Point mutations in a minibinder against the thioesterase THEM4

The target was the acyl-coenzyme A thioesterase THEM4 from Alphaproteobacteria. The site comprised a β-strand, part of a helix and nearby loops.

Target sequence: MSLNDPHYPDDAGQSPHTALLGSEFVSFDEATQTATMRFTVKREMCTWRGGVQGGLVAGYLDDVMGYAYVAATGGVMAPLNLEIAMSLIRLIPEGATIIGTGRVVKAGQRVVFLEGELRGEDGTIHARATSTAIPTPKPTPTETGMER

Starting minibinder, 78 residues: SNLADRLFDIEGVEEPEEAFELDRYFRERFGGIERVIIEAEPDPDSDDGEEVFKITFLFYSEDDAEAFEEEYEAYLER

All structures were computed, and each outcome reflects how a predictive model rated the variant's interface, with nothing measured. Each candidate carried one binder mutation and was compared with its parent, the best design so far, here called the incumbent.

1. E50I was computed to be strongly unfavorable, and the starting design remained the incumbent. Glu50, in a binder loop, had made no lasting contact with the target, yet with isoleucine there the binder could not be placed reliably. The contacts did not explain this result.

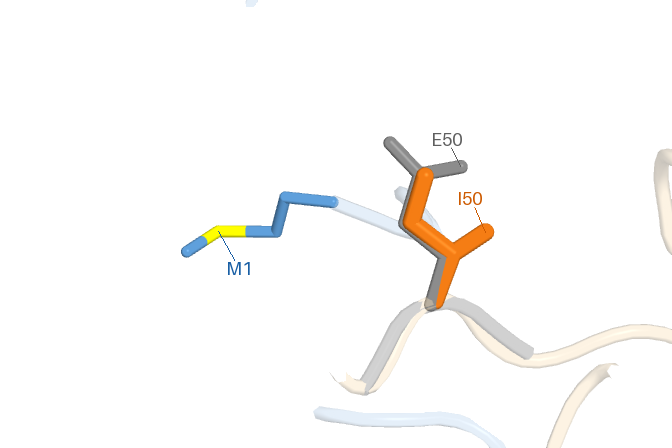
E50I laid onto the incumbent's pose with target Met1, showing the old side chain in gray, the new one in orange and the target in blue. Each close-up shows one of several predicted models, with close polar atoms joined by dashes; some don't hold up in repeat predictions, and the text doesn't count them.

2. E51K was computed to be favorable and was carried forward. On the binder's third strand, Glu51 had sat close to target Glu24, bringing two negative charges together. Lys51 had no consistent partner on the target, so the gain probably came from relief of that repulsion.

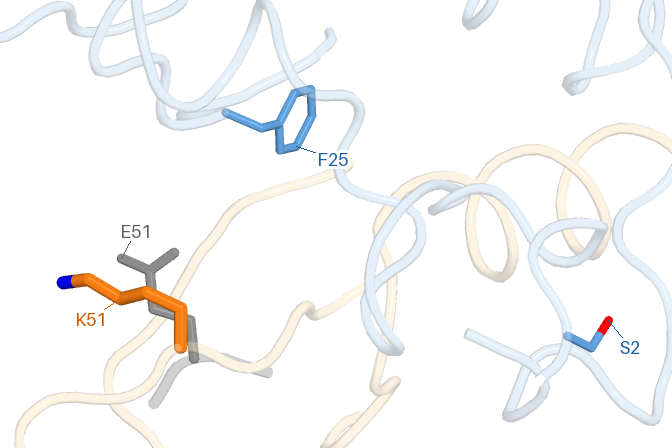
E51K with target Ser2 and Phe25.

3. For F20L, the computed effect was highly unfavorable. Phe20, on the binder's first helix, had rested against target Phe25, Tyr67, Val70, Ala71, Gly74 and Gly75. Leucine kept only Ala71, Gly74 and Gly75. Binder Pro16 also lost its contact with target Phe25, and binder Glu17 its hydrogen bond to target Tyr67, although binder Ala40 now met Phe25. A smaller aliphatic side chain apparently could not span this patch as the ring had.

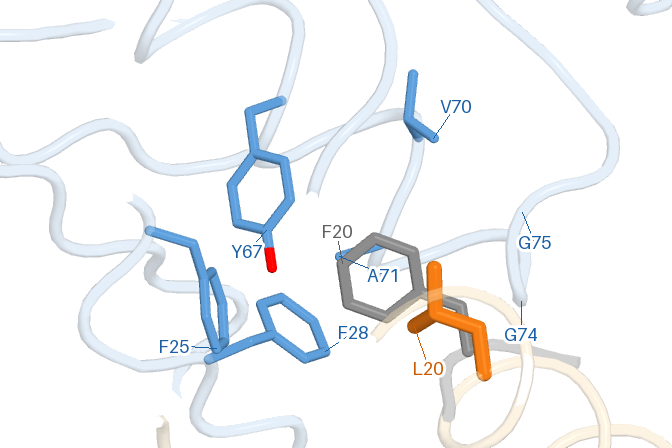
F20L with target Phe25, Tyr67, Val70, Ala71, Gly74 and Gly75.

4. F20Q was also computed to be very unfavorable. With glutamine replacing the ring that linked target Phe25 to the helix bearing Tyr67, no dependable binding arrangement emerged. A polar amide is costly to bury and was probably a poor match for this largely nonpolar surface.

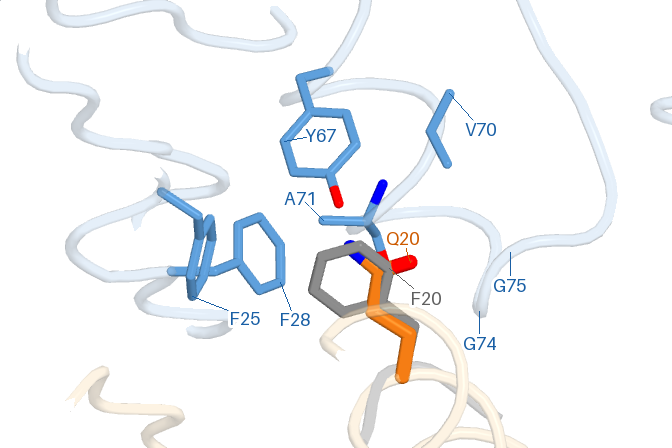
F20Q laid onto the incumbent's pose, with target Phe25, Tyr67, Val70 and Ala71.

5. R35S gave a favorable computed result, and this candidate became the incumbent. Arg35, on the binder's second strand, had formed a salt bridge with target Asp29 and leaned against target Ala31. Serine only grazed target Glu30 and Ala31. The contacts alone did not explain a gain that cost a salt bridge, though a short side chain may have let the strand settle more easily.

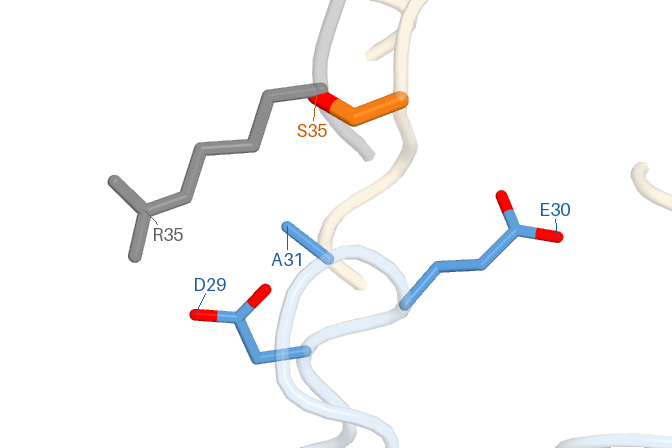
R35S with target Asp29, Glu30 and Ala31.

6. The F53Y candidate was computed to be markedly unfavorable. Phe53, on the binder's third strand, had lain against target Phe25, whereas the tyrosine variant had no well-defined position on the target. Tyrosine adds only a hydroxyl group, and without a trustworthy structure the cause of so large an effect remained unclear.

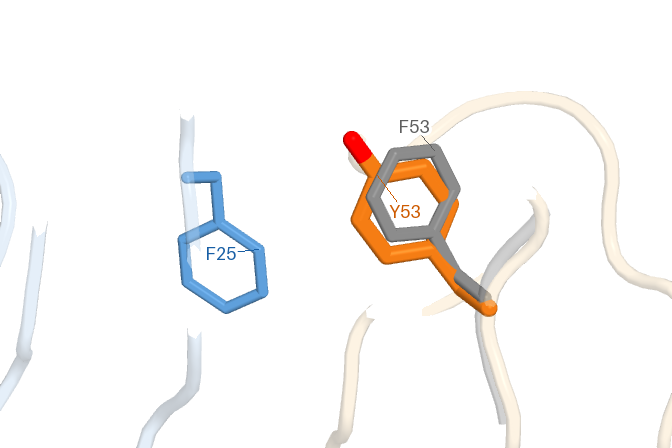
F53Y laid onto the incumbent's pose, with target Phe25.

7. D23V was computed to be favorable and joined E51K and R35S in the incumbent. Asp23, on the binder's first helix, had been near the similarly charged target Glu30. Valine made only glancing contact with that residue, which suggested that removing the negative charge mattered more than any new packing.

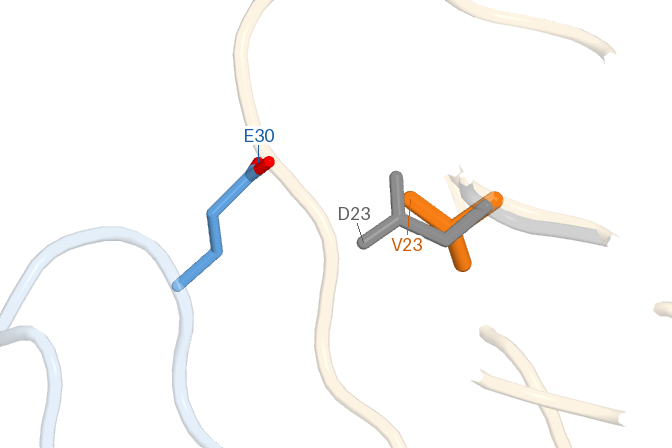
D23V with target Glu30.

8. V36Y was computed to be about neutral and was not kept. On the binder's second strand, Val36 had touched target Glu30 and hydrogen-bonded to it through the main chain. Tyrosine preserved these interactions and also reached target Phe28, without evident benefit. The position seemed to contribute mainly through its backbone.

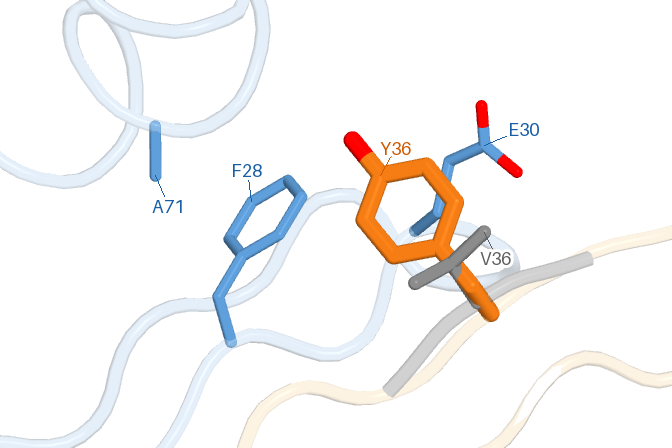
V36Y with target Phe28, Glu30 and Ala71.

9. With I38F, the computed outcome was strongly unfavorable. Ile38, on the binder's second strand, had contacted target Phe25 and shared a backbone hydrogen bond with target Phe28. Phenylalanine retained both and added packing against Phe28, but binder Phe20 lost its contact with target Phe25. The bulkier side chain may have crowded out a more valuable interaction.

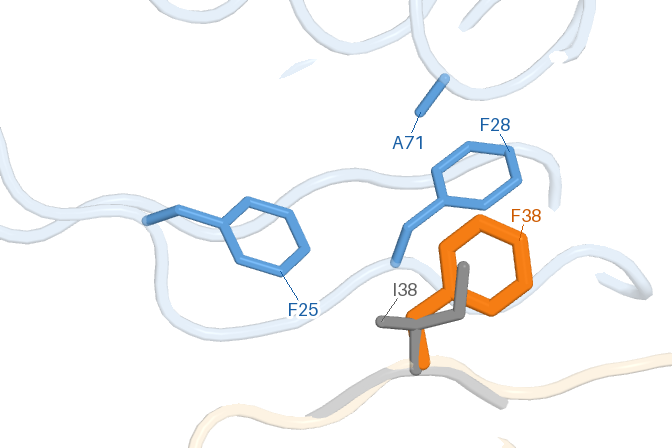
I38F with target Phe25, Phe28 and Ala71.

10. I38R, too, was computed to be unfavorable by a wide margin. Whereas isoleucine had fitted against target Phe25, arginine left the binder's placement uncertain. A long, charged side chain was probably hard to accommodate among the aromatic rings. Together with I38F, this pointed to a need for a compact hydrophobic residue.

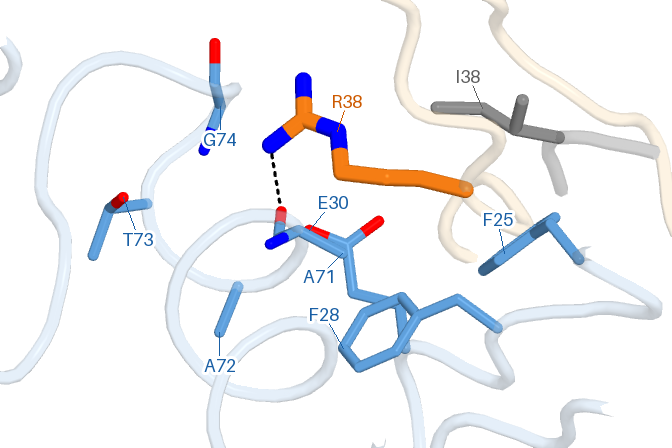
I38R with target Phe25, Phe28, Glu30 and Ala71 through Gly74.

11. E17F made essentially no computed difference, and the incumbent stood. Glu17, on the binder's first helix, had hydrogen-bonded to target Tyr67. Phenylalanine instead lay against target Tyr67, Val70, Gly75 and Lys138, and the binder shifted on the target. The added packing may have been offset by the lost bond or by the movement.

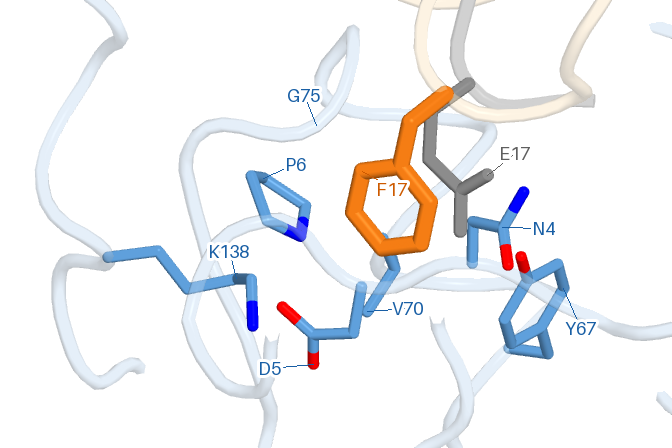
E17F with target Tyr67, Val70, Gly75 and Lys138.

12. S35K was computed to be unfavorable, so serine was retained. Binder Ser35 had only brushed target Glu30 and Ala31, while lysine restored the closer contact with Ala31 that arginine had made. Both long, basic residues thus fared worse than serine, although these candidates did not separate the effect of size from that of charge.

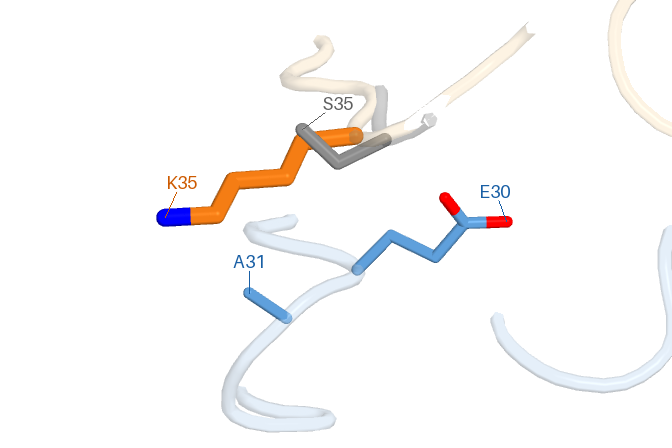
S35K with target Glu30 and Ala31.

13. A40F produced a large unfavorable change in computed binding. Ala40, on the binder's second strand, had nestled against target Val26 and shared a backbone hydrogen bond with it. Phenylalanine kept the bond but contacted target Glu24 and Phe25 instead. Binder Lys51 gained packing and a salt bridge with target Glu24, while also nearing the positive charge of target Arg38. Meanwhile, binder Pro16 and Phe20 parted from target Phe25, and binder Glu17 lost its hydrogen bond to target Tyr67. The new ring appeared to displace the first helix from these partners.

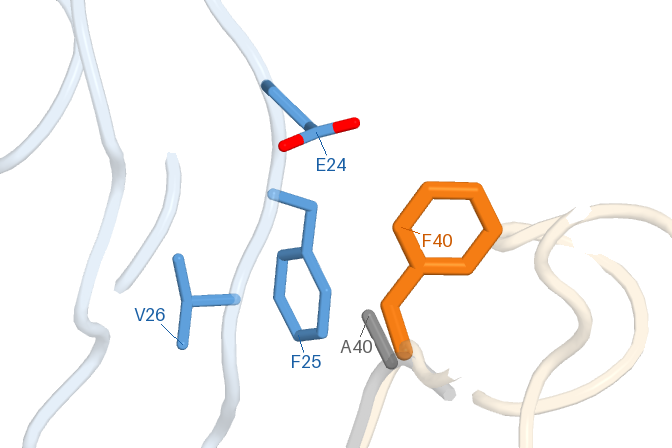
A40F with target Glu24, Phe25 and Val26.

14. F20D was computed to be highly unfavorable. Replacing the binder's broadly contacting ring with aspartate yielded no credible model of the complex. Short and charged, aspartate was presumably unable to cover the surface around target Phe25 and Tyr67, consistent with the leucine and glutamine results.

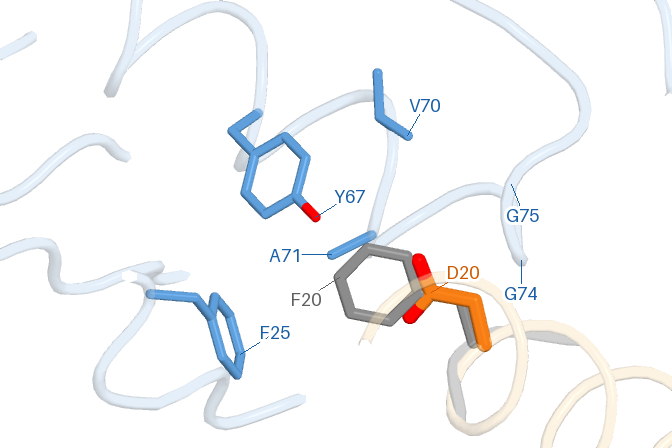
F20D laid onto the incumbent's pose, with target Phe25, Tyr67, Val70 and Ala71.

15. The computed effect of E39P was severely unfavorable. Binder Glu39 had only skimmed target Val26 and Ser27, yet the proline variant could not be positioned with any certainty. Proline lacks an amide hydrogen and restricts the backbone, so it probably distorted the second strand between binder Ile38 and Ala40, both of which had hydrogen-bonded to the target.

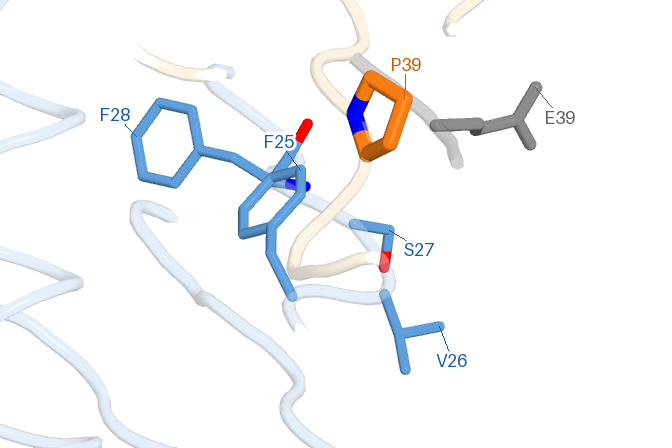
E39P laid onto the incumbent's pose, with target Phe25, Val26, Ser27 and Phe28.

16. R27V was computed to be strongly unfavorable. Arg27, on the binder's first helix, had formed a salt bridge with target Glu30, and with valine the prediction found no convincing bound arrangement. Loss of the charge pair was the likely cause, though valine's low helix propensity may have contributed.

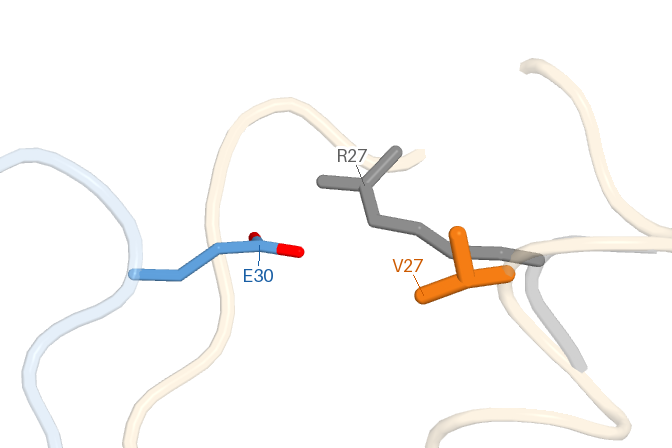
R27V laid onto the incumbent's pose, with target Glu30.

17. F53Y, tried again on the incumbent that now included D23V, was computed to be roughly neutral and was not adopted. Binder Tyr53 lay against target Phe25 as phenylalanine had. The hydroxyl was therefore not inherently incompatible with the site. Removing the repulsion at binder position 23 may have made the interface more tolerant, or the earlier result may have reflected variability in the prediction.

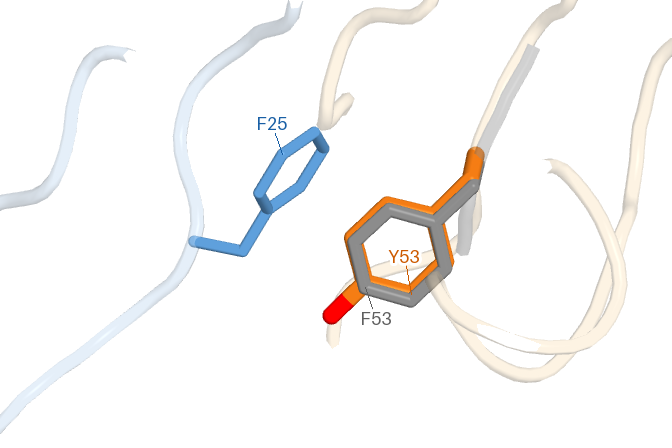
F53Y with target Phe25.

18. E39K left computed binding about unchanged, and the incumbent was retained. Like glutamate, lysine at this position on the binder's second strand made only marginal contact with target Val26 and Ser27. Tolerance of a charge reversal supported the inference that proline had acted through the backbone.

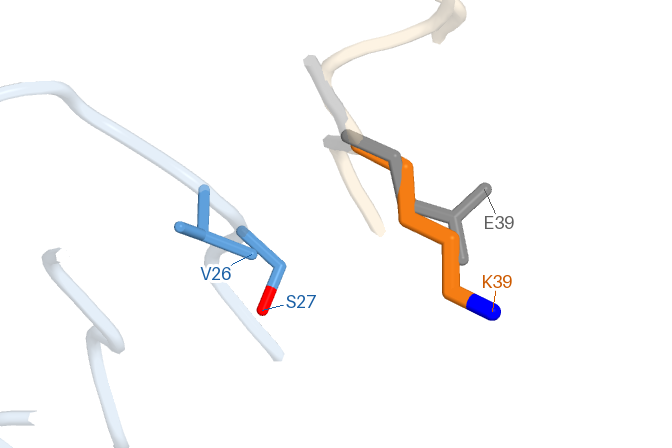
E39K with target Val26 and Ser27.

The best design overall was D23V/R35S/E51K. Its binding was computed to be far more favorable than that of the starting design, and its interface was predicted with confidence.

Final sequence: SNLADRLFDIEGVEEPEEAFELVRYFRERFGGIESVIIEAEPDPDSDDGEKVFKITFLFYSEDDAEAFEEEYEAYLER

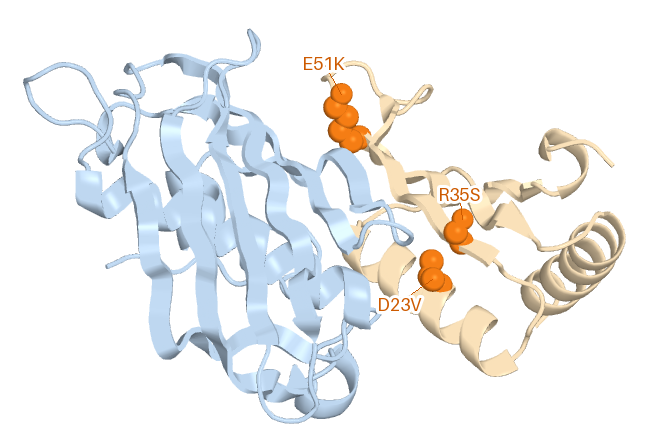
The final complex, with the target in pale blue, the binder in pale orange and the side chains that differ from the start as orange spheres.

The predictions favored a binder that combined strand pairing with a closely fitted hydrophobic cluster. The backbones of binder Val36, Ile38 and Ala40 bonded to those of target Glu30, Phe28 and Val26, respectively, while binder Pro16, Phe20, Ile38 and Phe53 gathered around target Phe25. The preferred binder side chains were an aromatic ring at 20, a compact aliphatic group at 38 and a small residue at 40. Nearby, binder Glu17 and Arg24 hydrogen-bonded to target Tyr67 and the Gly74 backbone, respectively, and binder Glu21 paired with target Arg148.

Facing the target's acidic residues, the predictions favored keeping binder Arg27, removing the negative charges at 23 and 51, and using a small serine at 35. Tyrosine at 36, phenylalanine at 17 and lysine at 39 were tolerated without gain. The predictions disfavored smaller or polar residues at 20, added bulk at 38 or 40, long basic side chains at 35, proline within the pairing strand and, for unexplained reasons, isoleucine at 50.